Interviewer: The target is a HEPN domain-containing protein: MKPISELVWNRAVETLDDATANLQDERYLVAVNRSYYAVFYALTVLLYEKEHLNTKSHSGAHAKFRELYIKTGEFQKKASTWLDKVWELRQAGDYDFDEHITGEEAEQAVESARLFIKATANYFEK

The starting nanobody is: QVQLQESGGGLVQAGGSLRLSCKASGITFSDALMTWYRQAPGKERELVALILPDGVPLTVDSVKGRFTISRDNVQNTVYLEMNNLKPEDTAVYYCNAIDIDLSLEYWGQGTQVTVSS

Designer: Every structure and outcome here is a computed prediction, with nothing measured.

Interviewer: Numbering each chain sequentially, what comes of the binder mutations Leu52→Phe and Asp54→Met in CDR2, with Glu105→Ser in CDR3?

Designer: They are predicted to be damaging. In the starting design, our template, Leu52 rests against target Arg11 and Tyr41, while Asp54 forms salt bridges with target Arg11 and Arg34. Methionine cannot pair with those charges, a plausible cost, though the variant has no reliable pose.

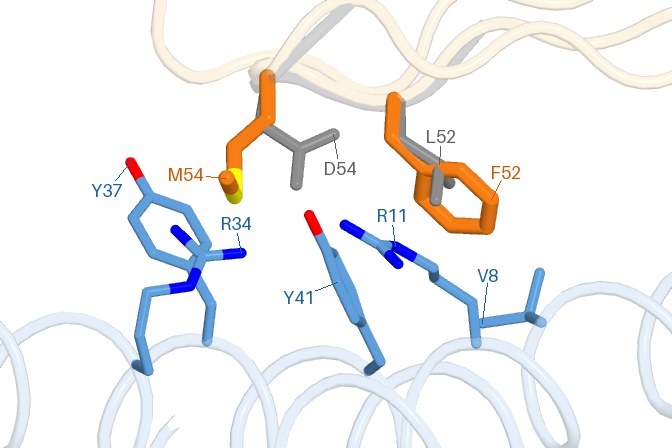
Asp54→Met and Leu52→Phe overlaid on the template's pose, old side chains gray and new orange, with target Arg11, Arg34 and Tyr41 in blue. Here and below, any dashes link polar atoms that lie close in one sampled model; the text counts only contacts that most of the models share.

Interviewer: What about Leu50→Gln in CDR2, with Leu102→Ala and Leu104→Gln in CDR3?

Designer: This trial is expected to hurt badly. Leu50 lies against target Ile4, which probably suits polar glutamine poorly. The new contacts are uncertain.

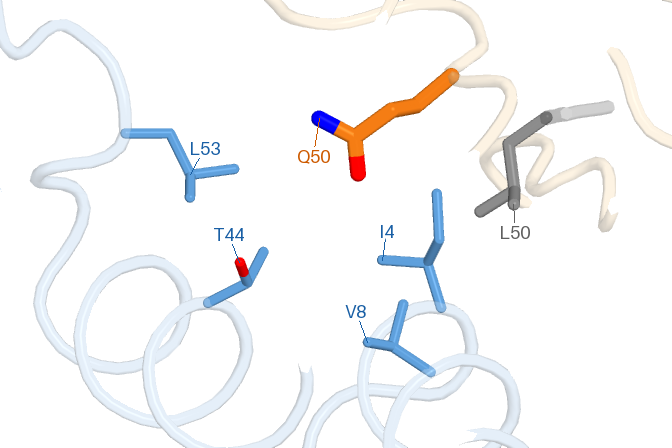
Leu50→Gln with target Ile4, Val8 and Thr44.

Interviewer: And Leu52→Ile, Leu58→Val and Leu102→Ile?

Designer: They are computed to be strongly unfavorable, with no dependable pose. In CDR2, Leu58 meets target Leu7. All three replacements stay hydrophobic, so reach and branching may matter.

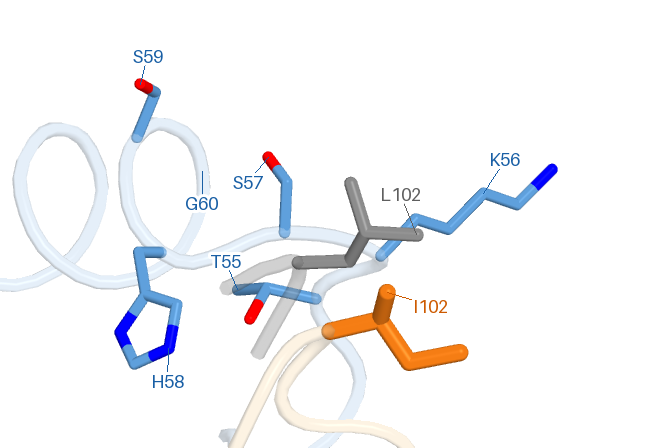
Leu102→Ile with the target loop from Thr55 to Gly60.

Interviewer: How do Ile98→Phe, Ile100→Trp and Leu104→Lys fare in CDR3?

Designer: They are predicted to be damaging. Ile98 contacts target Leu53, and Ile100 target Phe40. Aromatic rings might crowd these sites, but the variant cannot be placed reliably.

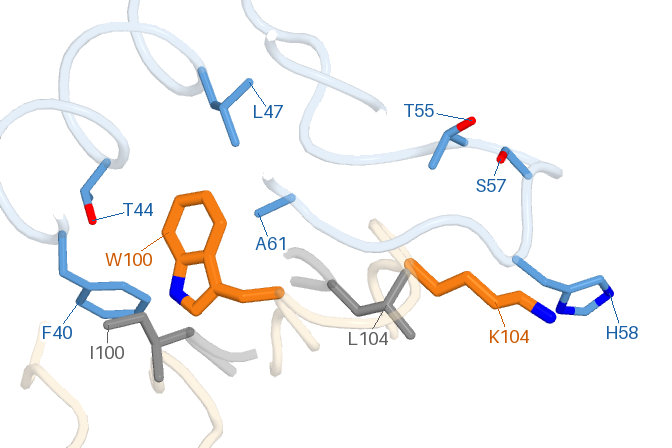
Ile100→Trp and Leu104→Lys with target Phe40, Thr44 and Thr55.

Interviewer: What of Val56→Tyr in CDR2, with Leu102→Ala and Leu104→Ala?

Designer: The set is predicted to be highly advantageous and becomes the template. Tyr56 leans on target Arg11 as valine does, perhaps offering the arginine a broader surface. The alanines, like the leucines they replace, only graze the target, so they may shed unhelpful bulk. The contacts do not single out a cause.

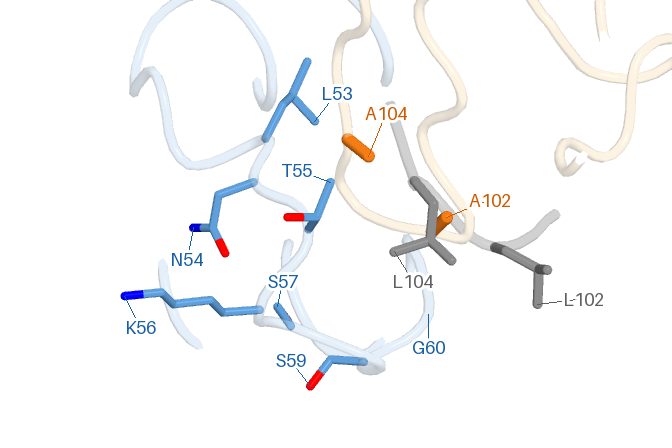
Leu104→Ala and Leu102→Ala with target Leu53, Asn54, Thr55 and Ser57.

Interviewer: Suppose Tyr56→Val and Ala104→Leu come with Asp101→Gly?

Designer: That is expected to hurt greatly. Val56 still meets target Arg11, Leu104 reaches target Lys56, and position 101 remains marginal. Binder Asp54 gains a salt bridge to target Arg11 but loses contact with target Tyr37. These exchanges do not readily explain so large a drop.

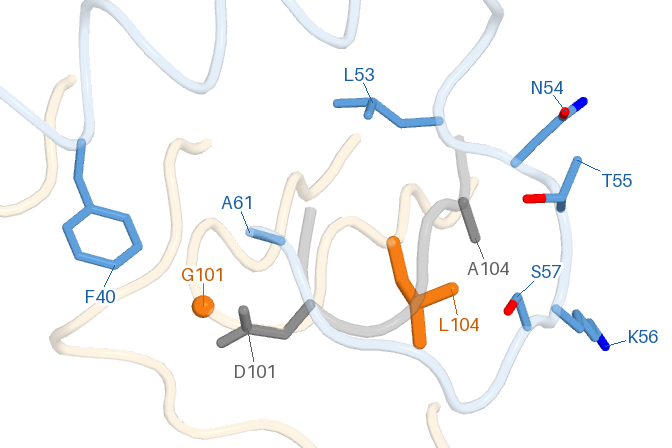
Ala104→Leu and Asp101→Gly with target Lys56 and Ala61.

Interviewer: And Tyr56→Phe, Ile100→Ser and Ser103→Ala?

Designer: The computed result is very unfavorable, leaving the pose unresolved. The template's Ile100 nestles among target Phe40, Leu43, Thr44, Leu47 and Ala61, a mostly nonpolar patch that serine may underfill. Ser103 bonds to target Asn54 through its backbone, which alanine could in principle also do.

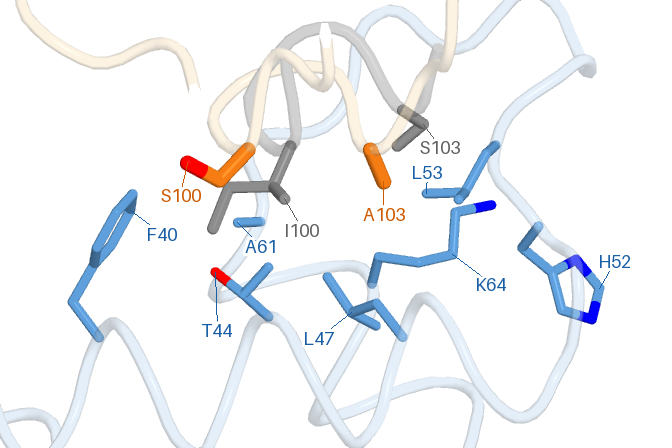
Ile100→Ser and Ser103→Ala with target Phe40, Thr44 and Leu53.

Interviewer: What happens with Ile100→Val, Ala102→Ser and Ala104→Ser?

Designer: They are expected to hurt. Ser104 adds a hydrogen bond to the backbone of target Ser57, and Ser102 merely skims that loop. Val100, one carbon shorter, loses target Leu47 and Ala61, and binder Leu50 loses target Leu7. Lost packing may outweigh the new bond.

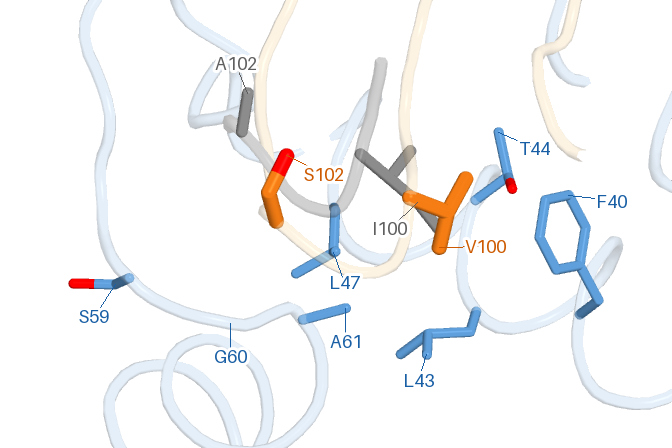
Ile100→Val and Ala102→Ser with target Phe40, Leu47 and Ala61.

Interviewer: How about Leu33→Thr in CDR1, Tyr56→Trp and Tyr106→Arg?

Designer: They are predicted to be severely damaging. The template's tyrosines lie against target Arg11 and Thr55, respectively, while Leu33 makes only glancing contact. Without a trustworthy pose, the cause stays open.

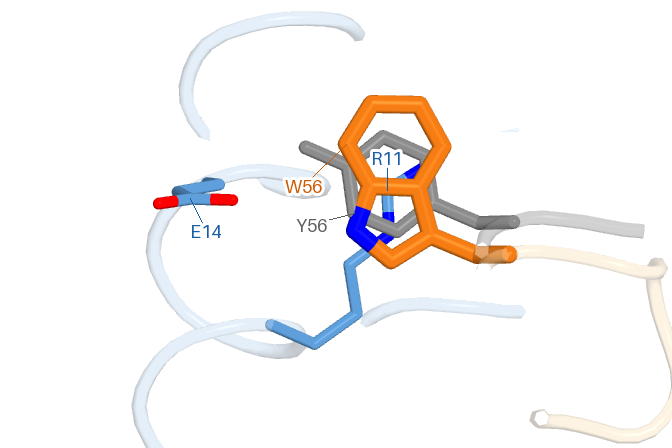
Tyr56→Trp with target Arg11 and Glu14.

Interviewer: And Leu52→Ile, Tyr56→His and Ser103→Gly?

Designer: These are computed to be strongly unfavorable. Two side chains covering target Arg11 change together, and glycine may loosen the backbone that bonds to target Asn54. No settled pose supports either explanation.

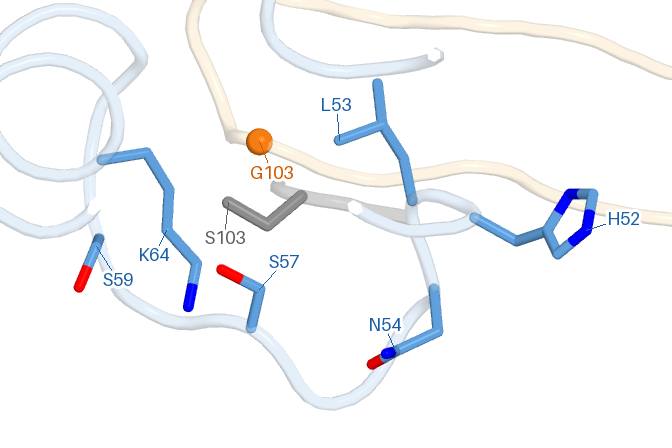
Ser103→Gly with target Leu53, Asn54 and Ser57.

Interviewer: What do Tyr56→Asn, Ile98→Val and Ile100→Met do?

Designer: They are expected to hurt considerably, and the placement is uncertain. Asparagine removes the ring beside target Arg11, valine may fall short of target Tyr48, which Ile98 now contacts, and flexible methionine may fit poorly by target Phe40.

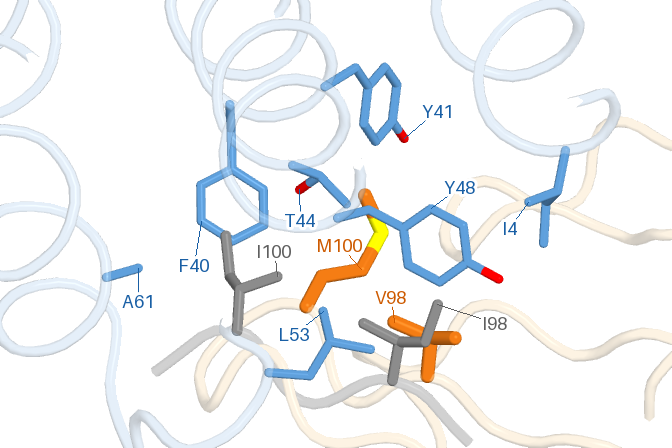
Ile100→Met and Ile98→Val with target Phe40, Thr44 and Tyr48.

Interviewer: What about Leu33→Met, Leu52→Trp and Ile98→Asn?

Designer: This trial is predicted to be very damaging. Tryptophan could be too large beside target Arg11 and Tyr41, and asparagine too polar against target Tyr48, though no credible pose emerges.

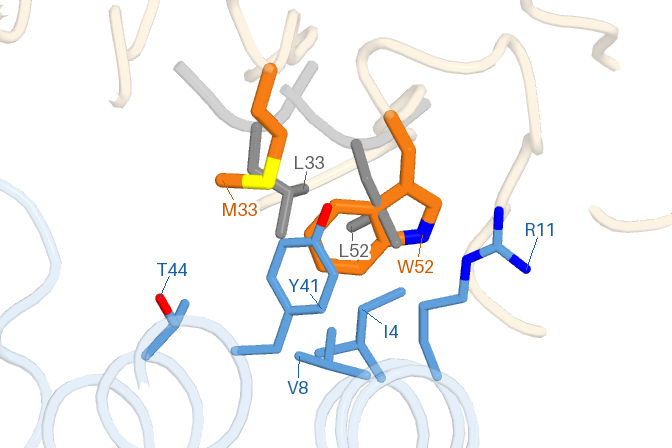
Leu52→Trp and Leu33→Met with target Val8, Arg11 and Tyr41.

Interviewer: And Ile98→Leu, Ile100→Thr and Asp101→Leu?

Designer: They are computed to be favorable, and all three enter the template. Leu98 keeps target Tyr48. Thr100 covers less of the patch than isoleucine but hydrogen-bonds to target Thr44. Where Asp101 only brushes the surface, Leu101 presses against target Phe40 and Trp87 and makes a backbone hydrogen bond with target Ala61. Binder Leu33 also settles onto target Val8, Phe40 and Thr44. Covering aromatic rings while satisfying a hydroxyl plausibly helps.

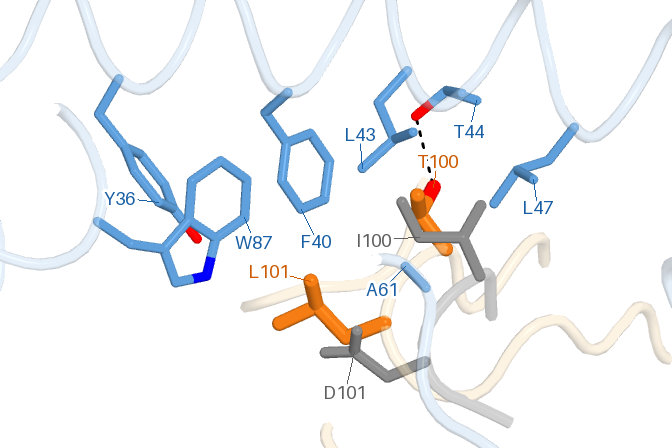
Ile100→Thr and Asp101→Leu with target Phe40, Thr44, Ala61 and Trp87.

Interviewer: What follows from Asp31→Glu in CDR1, Asp54→Lys and Leu101→Gly?

Designer: They are expected to hurt sharply. Asp31 is peripheral, but lysine puts a positive charge where Asp54 pairs with target Arg34, and glycine removes the side chain covering target Phe40 and Trp87. Either could explain why the pose becomes unreliable.

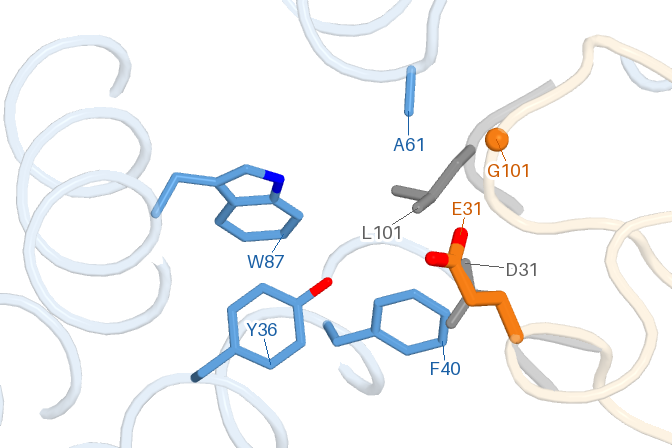
Leu101→Gly and Asp31→Glu overlaid on the template's pose, with target Phe40 and Trp87.

Interviewer: How do Pro53→Met, Asp54→Thr and Thr100→His fare?

Designer: The prediction is that they are highly damaging. Pro53 sits against target Phe40 and Tyr41 and may brace CDR2. Thr54 cannot keep the salt bridge, and histidine might crowd target Thr44, although the new geometry is unclear.

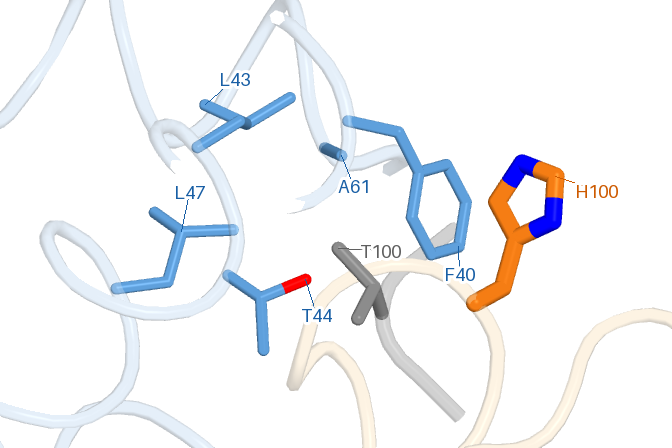
Thr100→His overlaid on the template's pose, with target Phe40, Leu43 and Thr44.

Interviewer: And Ala32→Val in CDR1, with Ser103→Val?

Designer: The pair is expected to help and joins the template. Val103 trades serine's backbone bond to target Asn54 for packing against target Leu53, Ser57, Ala61 and Lys64, while binder Leu33 loses target Phe40. The added nonpolar contact is a likely reason. Position 32 has no stable contact either way, but could act indirectly.

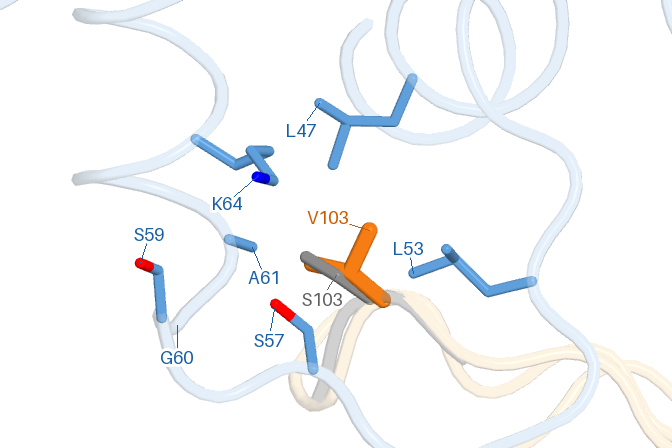
Ser103→Val with target Leu53, Ser57, Ala61 and Lys64.

Interviewer: What about Thr35→Arg in CDR1, Ala104→Gln and Tyr106→His?

Designer: They are computed to be very unfavorable, with no convincing pose. Thr35 lightly touches target Ile4, and the other two skirt the loop around target Lys56. Long polar side chains at 35 or 104 may lack room.

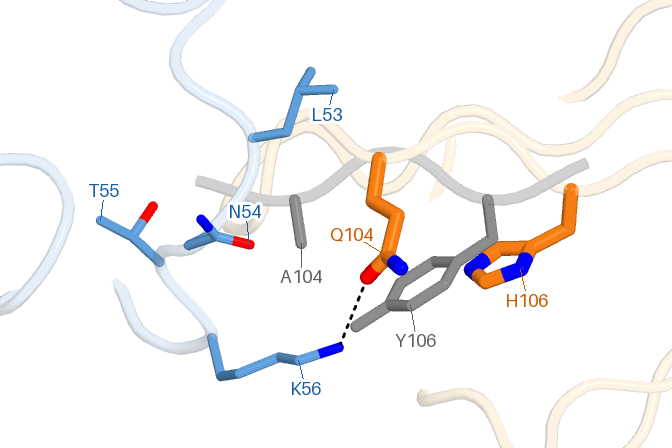
Ala104→Gln and Tyr106→His with target Leu53 through Lys56.

Interviewer: And Pro53→Ala, Ala104→Met and Tyr106→Asp?

Designer: These are predicted to be damaging. Ala53 retains target Phe40, Met104 just grazes target Leu53, and Asp106 loses a faint contact with target Lys56. Binder Asp54 gains a backbone hydrogen bond to target Tyr41, while binder Leu33 loses target Thr44. Such small shifts give no clear explanation.

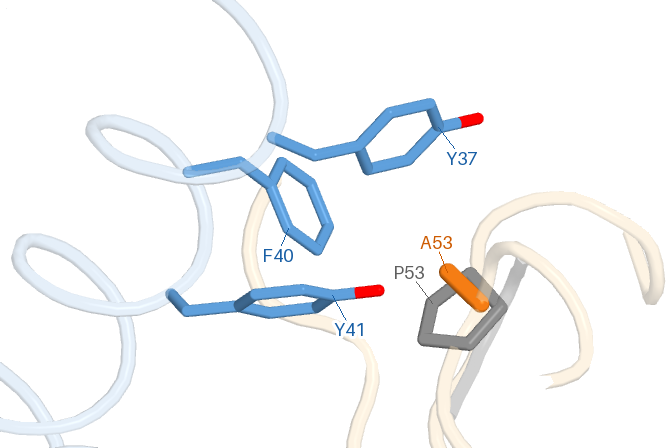
Pro53→Ala with target Tyr37, Phe40 and Tyr41.

Interviewer: Which design comes out best overall?

Designer: The template carrying Ala32→Val, Val56→Tyr, Ile98→Leu, Ile100→Thr, Asp101→Leu, Leu102→Ala, Ser103→Val and Leu104→Ala. It is computed to be far more favorable than the start, with a confidently predicted interface.

Its sequence is: QVQLQESGGGLVQAGGSLRLSCKASGITFSDVLMTWYRQAPGKERELVALILPDGYPLTVDSVKGRFTISRDNVQNTVYLEMNNLKPEDTAVYYCNALDTLAVAEYWGQGTQVTVSS

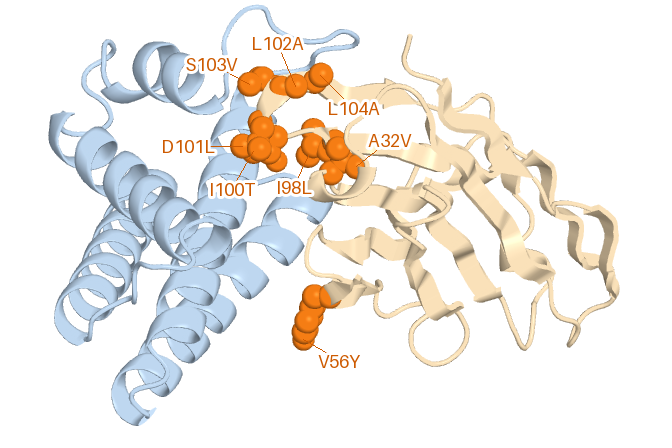
The whole final complex, target pale blue and binder pale orange, with side chains that differ from the start as orange spheres.

Interviewer: What does this target want from a binder?

Designer: The predictions favor binder leucines at 33, 47, 50 and 58 over the helical surface formed by target Ile4, Leu7, Val8 and Thr44. In CDR2, they favor Leu52 and Tyr56 against target Arg11, Pro53 on target Phe40, and an acidic Asp54 pairing with target Arg34 and hydrogen-bonding to target Tyr41.

In CDR3, they favor modest, mostly nonpolar side chains: Leu98 by target Tyr48, Thr100 bonding to target Thr44, Leu101 on target Phe40, and Val103 by target Leu53 and Ala61. Small alanines suit 102 and 104, with the backbones of 101 and 102 bonding to target Ala61 and Ser57.

They disfavor sets that remove the charge at 54, replace Tyr56, put large rings at 52 or 100, or place polar amides at 50 or 98. Since every trial combines mutations, each single-position preference remains an inference.